# Replacements in a nanobody designed against a PqqD family protein

The target was a PqqD family protein from Nocardiaceae.

Target sequence: MQLRSQDLAVSQLDDETVLLDLRKSSYISIKGSGVELVRLLSDNRSETDLVSALVAKFDVGEAQAATDVRQFLDGMRDRGLLDE

Starting nanobody, numbered sequentially rather than by an antibody scheme: EVQLVESGGGLVQPGGSLRLSCAASGRTSSLYRMGWFRQAPGKGRELVASIRWSDGRTYYPDSVEGRFTISRDNAKRMVYLQMNSLRAEDTAVYYCAANEAFDGKGGDSYWGQGTQVTVSS

Predicted structure:
């Protein structure tokens, strides 16, 4: 899975990522660990890749990282922001 | 249920200045960022300024850096865009926007109707 490549503008702010969904005109602010997840999703990644990255970067337990990734990805899917 | 109303658009000569205003009303307590976007004919909508509602931290893309300034008045629920040294390429419809933070849930966004800015001699 990866971030949708068409009609999506990405801007990196210091501690945030801003997405503009040009199809829906949605203005989305992402903070926290989601910033790293969006950065990684510039390439094709598995859910396991994302979980491992959060564990490595944020010193979070694997179970908590898996929960956070799943919730984030489900939210991204619901908004049509992923190519799978 | 946030309403955004822009004002201040118009016709201005190159090198001139214009100030846009955006009033927010409704359930504004959940807002995370407000910003200004623009869309020129035949182009995609682009971010030109953003401000974090809670602390006023700003962001500008390189194309407007040093010429545009976003500011807020939290008591009045207002956001402003001061545009200086305007150029023909700044001609666009300007939209005020606001959002809630997205963390897998939430992340609704709200838009004004747009206000035309035309930079022409």
């Amino acid at each position: 899975m990866q971030l949708r490549s068409q009609d999506l503008a990405v801007s990196q702010l210091d501690d945030e990522t801003v997405l503009l969904d040009l199809r829906k005109s949605s203005y989305i602010s992402i903070k926290g660990s989601g910033v790293e997840l969006v950065r990684l999703l510039s390439d094709n990644r598995s859910e396991t890749d994302l979980v491992s990255a959060l564990v490595a970067k944020f010193d979070v337990g694997e179970a908590q990282a898996a929960t956070d990734v799943r919730q984030f990805l489900d939210g991204m899917r619901d908004r049509g922001l992923l190519d799978e | 249920e946030v309403q955004l109303v822009e004002s201040g658009g118009g016709l201005v000569q190159p090198g001139g200045s214009l100030r846009l205003s955006c009033a927010a009303s409704g359930r504004t307590s959940s807002l995370y960022r407000m910003g200004w976007f623009r869309q020129a004919p035949g182009k995609g909508r682009e971010l030109v300024a953003s401000i974090r509602w809670s602390d006023g931290r700003t962001y500008y893309p390189d194309s407007v850096e040093g010429r545009f300034t976003i500011s807020r008045d939290n008591a009045k629920r207002m956001v402003y865009l001061q545009m200086n040294s305007l150029r023909a390429e700044d001609t666009a419809v300007y939209y005020c926007a606001a959002n809630e933070a997205f963390d897998g849930k939430g992340g609704d966004s709200y838009w004004g109707q747009g206000t035309q800015v035309t930079v022409s001699s």

All structures and binding outcomes here are predictions, with no measurements behind them.

1. The first mutant carried G107R in CDR3, where the glycine backbone had formed a hydrogen bond with target R79. The replacement was predicted to be neutral, and the starting design remained the running best. The arginine found no lasting partner, and contacts from binder R45 to target L20 and binder W111 to target Y27 were lost. Binder D108, however, settled against target S26, I28 and R79, which may have offset the losses.

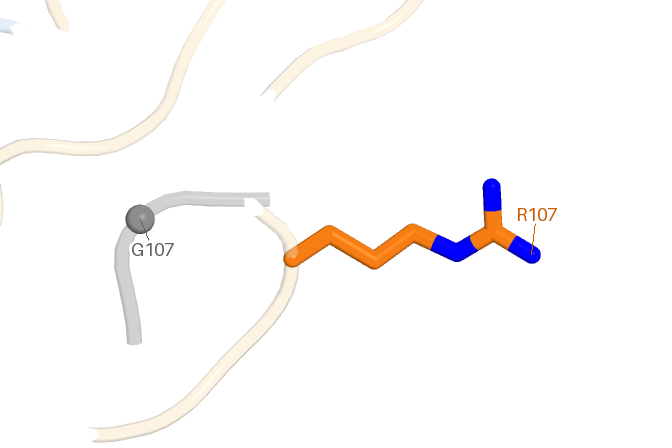
G107R, with the old binder laid onto the new pose, the old side chain gray and the new one orange; target residues, blue in close-ups, are too distant to appear here. Throughout, dashed lines are the polar contacts of just the one model drawn; only those that persist from model to model count as bonds in the text.

2. A97G removed a CDR3 methyl group that had rested against target Y27. Predicted binding was essentially unchanged, so the alanine stayed. Glycine only grazed the tyrosine, suggesting that this small contact contributed little.

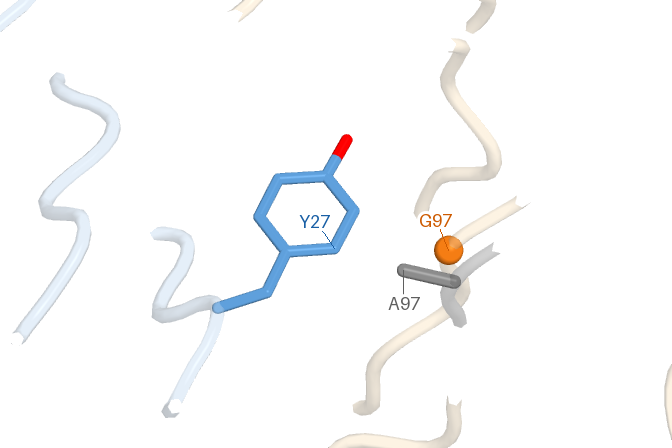
A97G beside target Y27.

3. N99D, D103L and S109E were made together in CDR3. Binder N99 and S109 had each lain against target Y27 and hydrogen-bonded to its backbone, with N99 also bonding to target S29 and S109 touching target S26. Binder D103 had only brushed target Q71 and F72. The combination was predicted to impair binding and was dropped. The mutant could not be placed reliably on the target. Carboxylates cannot donate hydrogen bonds and are costly to bury, so they may have been ill suited to this strand, but no single replacement could be blamed.

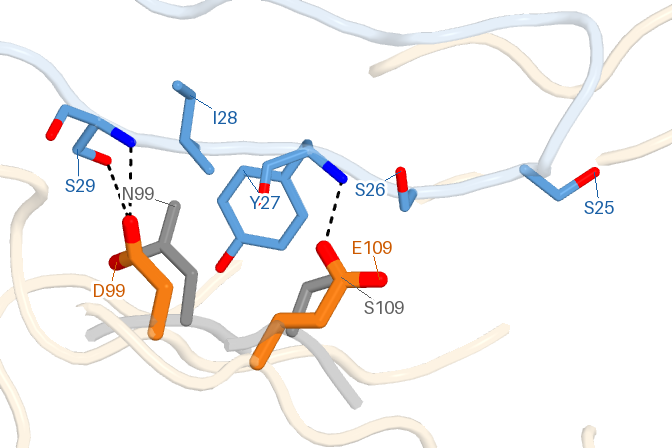
N99D and S109E with target S25, S26, Y27, I28 and S29.

4. G106D replaced a CDR3 glycine whose backbone had hydrogen-bonded to target R79. The predicted effect was negligible, and the running best stood. The aspartate hardly reached R79, and binder G107 also lost its bond to that arginine, but the backbone of binder K105 gained one. The loop apparently had alternative ways to hold R79.

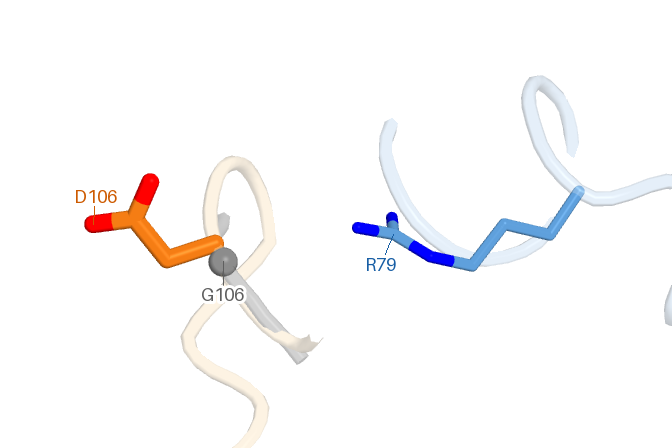
G106D near target R79.

5. N99L changed only the asparagine that had leaned on target Y27 and hydrogen-bonded to its backbone and to target S29. This was predicted to be strongly deleterious, and N99 was retained. No dependable model of the complex emerged. Leucine is similar in size to asparagine but has no polar group, so the amide's hydrogen bonds were probably what the site required.

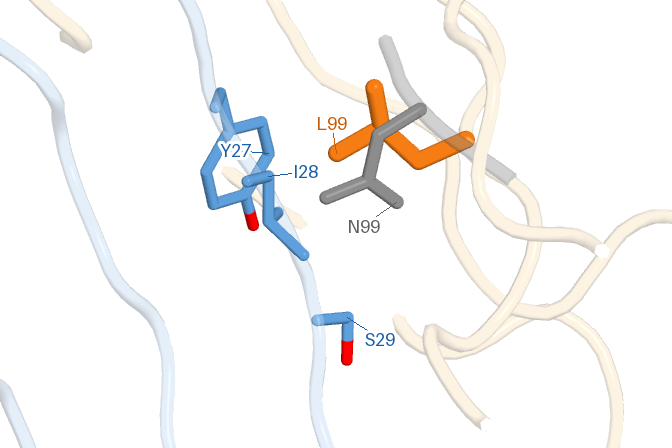
N99L with target Y27, I28 and S29.

6. In CDR3, A101G trimmed a side chain that had touched target K31. The mutant was predicted to bind about as well as the running best and was not adopted. Glycine lay just within reach of target S29, while target K31 gained a backbone hydrogen bond with binder F102 and a contact with binder D103. These gains may have balanced the loss of binder S50's bond to target Y27 and binder S109's contact with target S26.

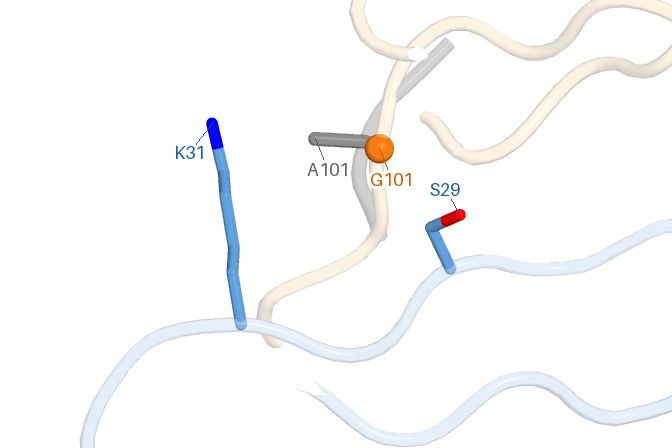
A101G with target S29 and K31.

7. G35I put a branched hydrophobic side chain on a CDR1 position that had scarcely met target Y27. It was predicted to improve binding, and the mutant became the running best. The isoleucine fitted against target V18 and Y27. Binder R33 gained a contact with target L13 and a backbone hydrogen bond to Y27, and binder R57 pressed against target D14. Binder S50 lost its bond to Y27, N99 its bond to the Y27 backbone, and S109 its contact with target S26. Filling a gap beside nonpolar target side chains probably outweighed those losses.

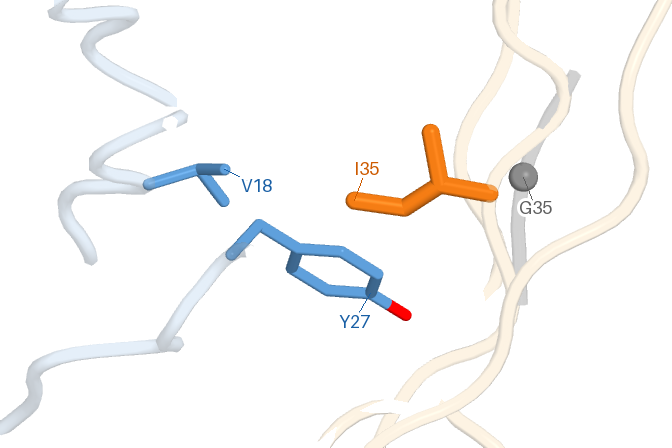
G35I with target V18 and Y27.

8. With I35 in place, G106L altered the glycine whose backbone had bonded to target R79. The predicted effect was negative, and the leucine was not kept. It preserved the hydrogen bond and added contacts with target I28, G75 and R79, but binder F102 lost its hold on those very residues. The leucine seemed to compete for a surface that the phenylalanine filled better, so its new contacts came at a neighbor's expense.

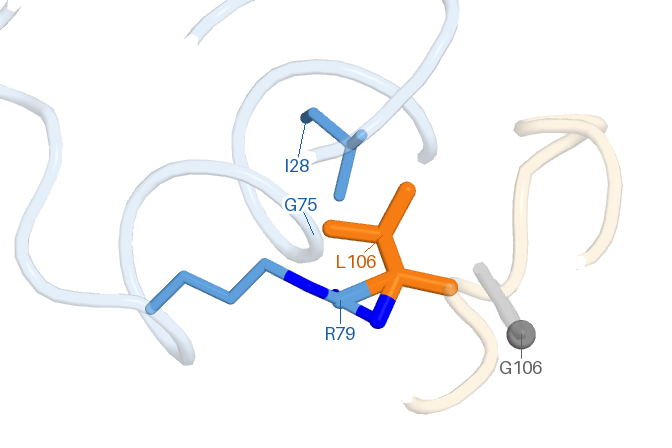
G106L with target I28, G75 and R79.

9. I35L exchanged the isoleucine lying against target V18 and Y27 for its isomer. The replacement was predicted to diminish binding sharply, so I35 remained. Leucine reached Y27 but no longer V18. The backbones of binder R33, A97 and N99 lost their hydrogen bonds to Y27, although that of binder Y110 gained one. Moving the branch point probably disturbed the seating of the target tyrosine, implying that shape mattered here as well as hydrophobicity.

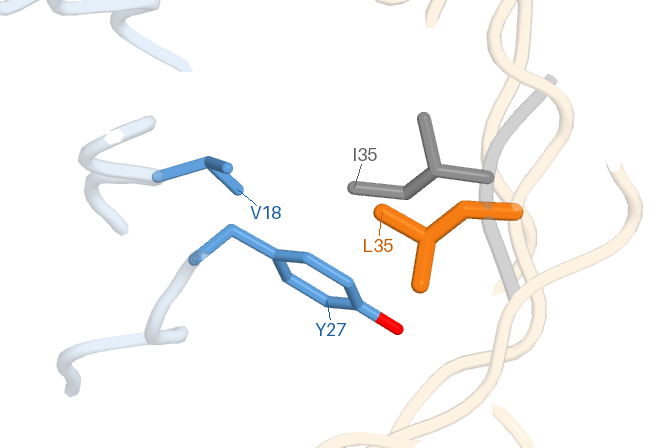
I35L with target V18 and Y27.

10. This mutant combined Y32S, F102L and S109N. Binder Y32 had hydrogen-bonded to target E16 and touched both it and target S29. Binder F102 had nestled among target I28, I30, F72, G75, M76 and R79, pairing its backbone with that of S29, while binder S109 had contacted target Y27 and bonded to its backbone. Together the replacements were predicted to be deleterious, and none was carried forward. N109 kept the serine's interactions, but S32 merely skimmed target K31 and L102 made no stable contact. Binder R33 and A97 lost backbone bonds to Y27, and binder N99 traded its S29 bond for one to Y27. Vacating the hydrophobic pocket was a plausible cause, though it was not tested separately.

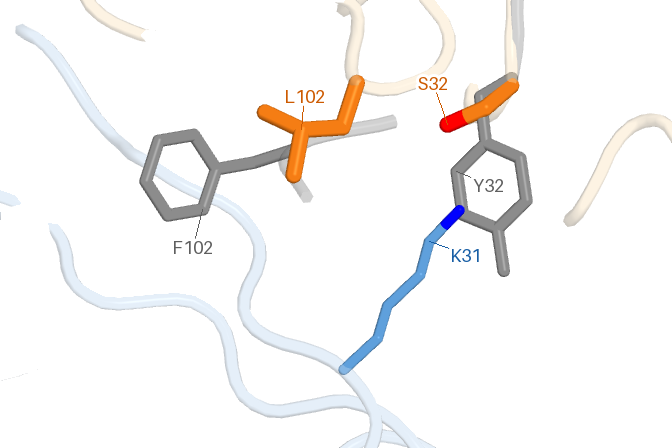
F102L and Y32S with target K31, the old binder laid onto the new pose.

11. M34I changed a CDR1 residue in only marginal contact with target Y27. It was predicted to be neutral, leaving the running best as it was. Isoleucine was equally peripheral, which may explain the tolerance. Binder N99 regained its hydrogen bond to the Y27 backbone without evident benefit.

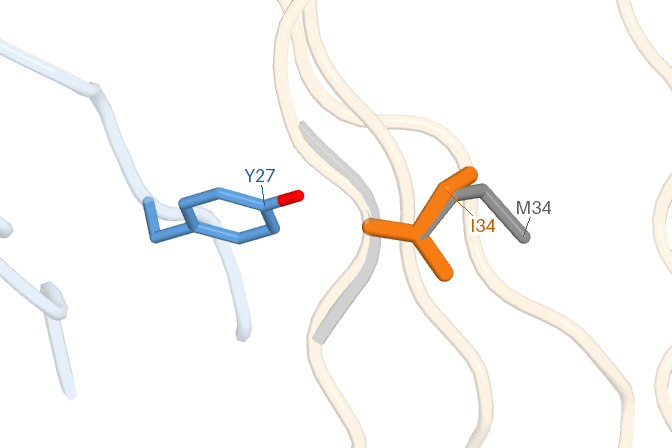
M34I near target Y27.

12. A98L, D108K and S109L were introduced together in CDR3. The backbone of binder A98 had bonded to target Y27, binder D108 had grazed target R79, and binder S109 had touched Y27 and bonded to its backbone. The predicted effect was strongly negative, and the mutant was discarded. Its position on the target was too uncertain to assign contacts. The leucines might have crowded Y27, or the lysine might have repelled R79, but these possibilities could not be separated.

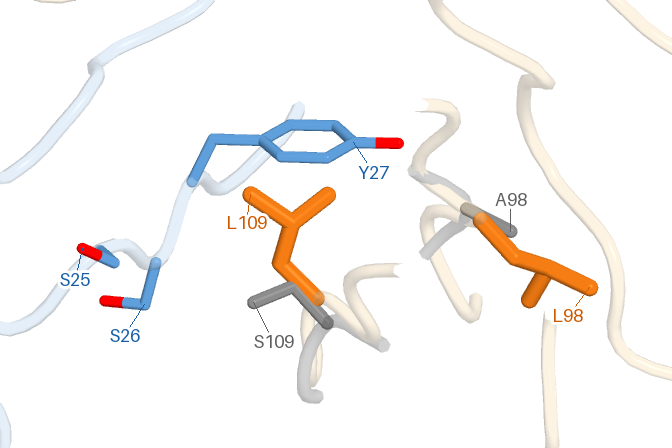
S109L and A98L with target S25, S26 and Y27, the mutant laid onto the earlier design's pose.

13. Y32H and G106A were combined with M34I. Binder Y32 had hydrogen-bonded to target E16 and rested on it and target S29, binder M34 had brushed target Y27, and the backbone of binder G106 had bonded to target R79. The set was predicted to boost binding, and all three replacements joined I35 in the running best. H32 kept the E16 interactions, I34 had no persistent contact, and A106 hardly met R79. The backbones of binder G104 and K105 now bonded to R79, and binder N99 recovered its bond to the Y27 backbone. A better-seated CDR3 may have been responsible. M34I had been neutral alone, but the credit could not be assigned to either of the other replacements individually.

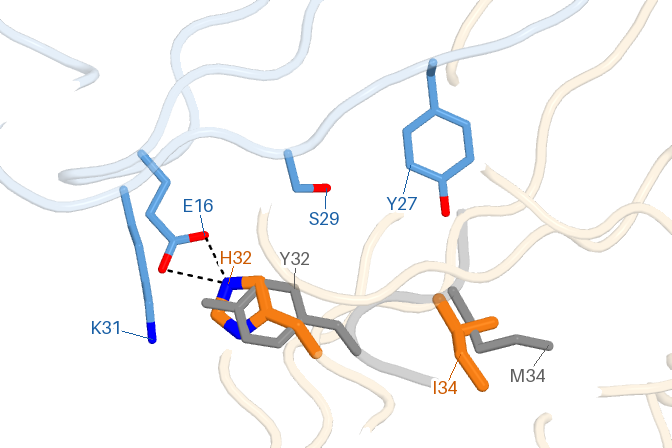
Y32H and M34I with target E16, Y27, S29 and K31.

14. The next mutant carried R52K and R57L in CDR2 and D103Y in CDR3. Binder R52 had formed salt bridges with target D15 and E16, and binder R57 with target D14, while the backbone of binder D103 had bonded to target Q71. These replacements were predicted to impair binding severely and were dropped. K52 preserved its salt bridges, but L57 only skimmed D14 and Y103 had no settled partner. Binder N99 lost its bond to the target Y27 backbone, and binder A101 and F102 lost contact with target K31 and I28, respectively. Removing a positive charge opposite acidic residues, disturbing CDR3, or both could have accounted for the decline.

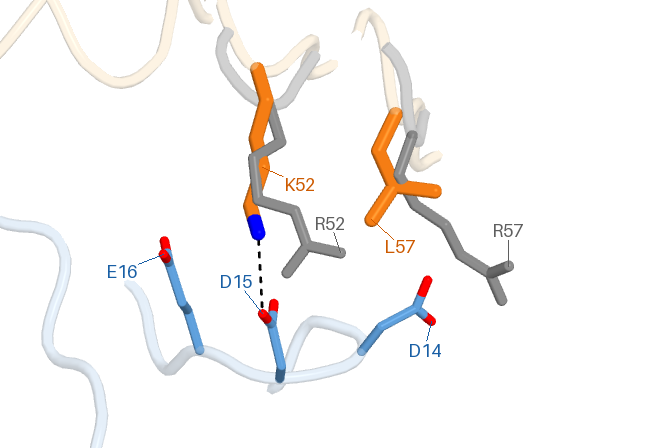
R52K and R57L with target D14, D15 and E16.

15. G104Q added a side chain to a CDR3 glycine whose backbone had hydrogen-bonded to target R79. A large negative effect on binding was predicted, and the glycine stayed. Glutamine made only glancing contact with R79. Also lost were binder N99's bond to the target Y27 backbone, binder F102's contact with target M76 and binder D103's bond to target Q71. Glycine permits backbone angles that other residues disfavor, and the loop may have needed that freedom here.

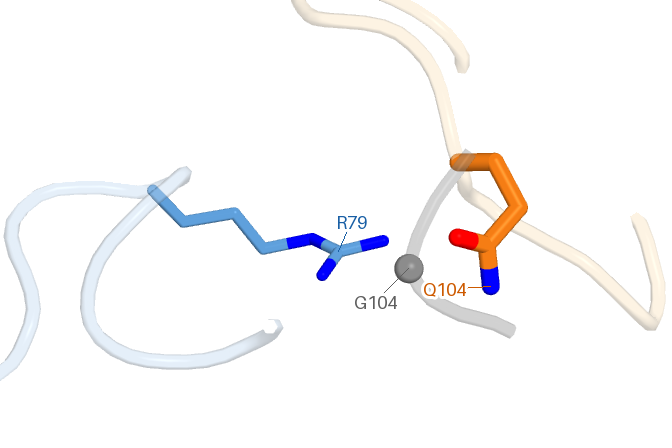
G104Q with target R79, the old binder laid onto the new pose.

16. W53T replaced a CDR2 tryptophan that had made no sustained contact with the target. The replacement was predicted to be beneficial and entered the running best. Threonine made no sustained contact either, so the contacts did not explain the gain.

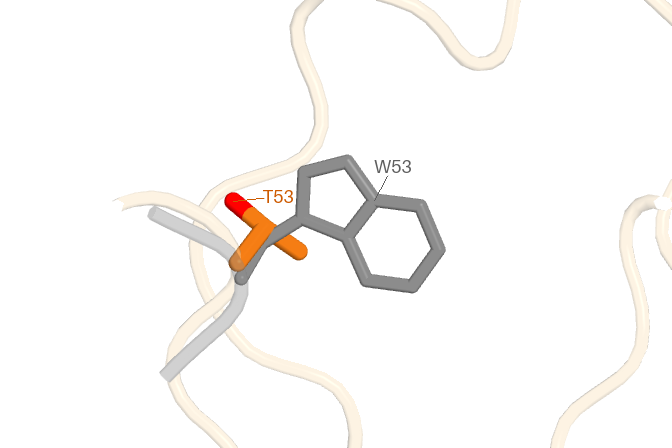
W53T, with no target residue near enough to be drawn.

17. R33G, I34L and F102Y were made together. Binder R33 had formed a salt bridge with target E16, touched target L13 and S29, and bonded through its backbone to target Y27. Binder I34 had grazed Y27, while binder F102 had filled the pocket of target I28, I30, F72, G75, M76 and R79 and paired with the S29 backbone. The mutant was predicted to diminish binding greatly and was set aside. It yielded no trustworthy bound arrangement. Removing the arginine side chain and forcing a hydroxyl into a largely nonpolar pocket were both plausible causes, but neither was isolated.

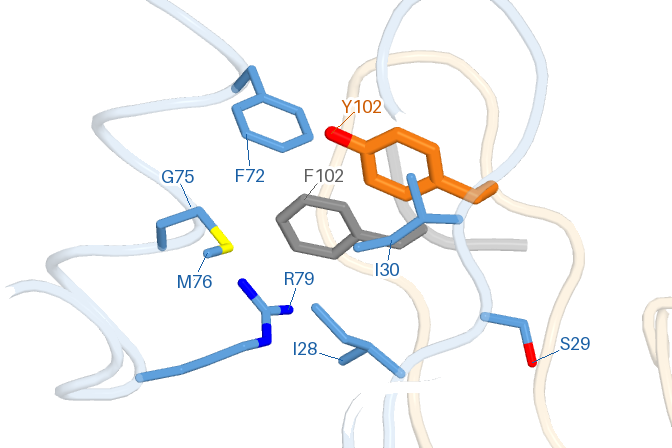
F102Y with target I28, S29, I30, F72, G75, M76 and R79, the mutant laid onto the earlier design's pose.

18. S50D placed a charge at a CDR2 position that had lightly touched target L13. It was predicted to be highly deleterious, and the serine was retained. Aspartate lay more firmly against L13, but binder R33, I35 and A101 lost their contacts with target S29, V18 and K31, respectively. A carboxylate beside a hydrophobic side chain was probably costly to strip of water and may have shifted the wider interface.

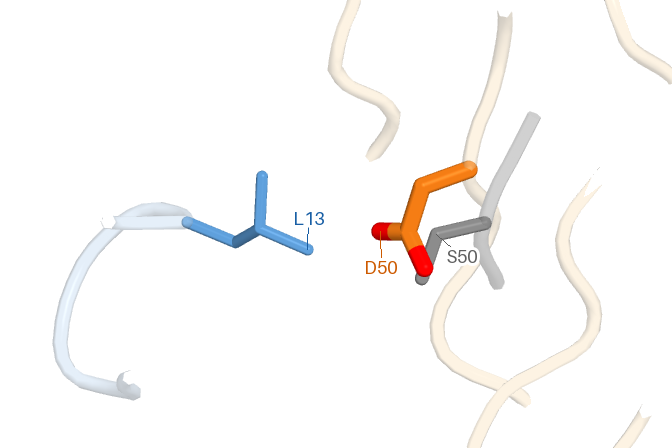
S50D beside target L13.

The overall best was mutant 16, which carried Y32H, M34I, G35I, W53T and G106A. It was predicted to bind far better than the starting design, and its interface was modelled with confidence.

Final sequence: EVQLVESGGGLVQPGGSLRLSCAASGRTSSLHRIIWFRQAPGKGRELVASIRTSDGRTYYPDSVEGRFTISRDNAKRMVYLQMNSLRAEDTAVYYCAANEAFDGKAGDSYWGQGTQVTVSS

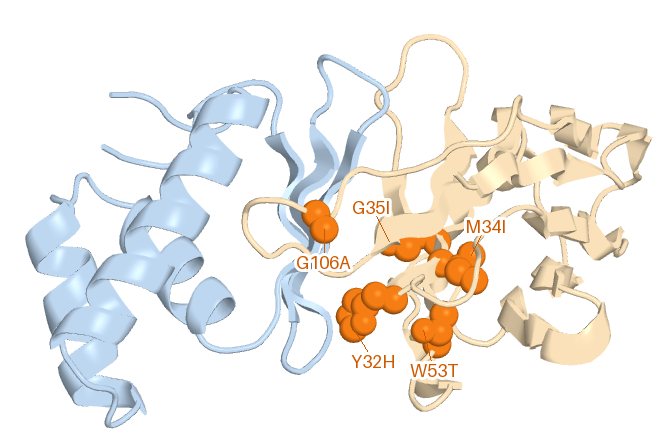
The whole final complex, with the target pale blue, the binder pale orange and the side chains that differ from the start shown as orange spheres.

The predictions favored a binder that enclosed target Y27 and followed its strand. On the binder, this meant isoleucine at 35 to reach both Y27 and target V18, the aromatic framework residues F37 and W111 against Y27 and target L20, and uncharged hydrogen-bonding side chains at 99 and 109. Binder F102 filled the pocket between that strand and the target helix, while the following loop, with glycine at 104, held target R79 largely through its backbone. Positive side chains at binder 33, 52 and 57 matched target D14, D15 and E16, assisted by a hydrogen bond from binder H32.

Among single replacements in the binder, the predictions disfavored leucine at 35 or 99, a leucine at 106 competing with F102, glutamine at 104 and aspartate at 50. Less certainly, because the evidence came from combined replacements, they favored keeping R33, R57 and F102 and avoiding new charges or bulky nonpolar side chains at binder 98, 99 and 109, beside target Y27.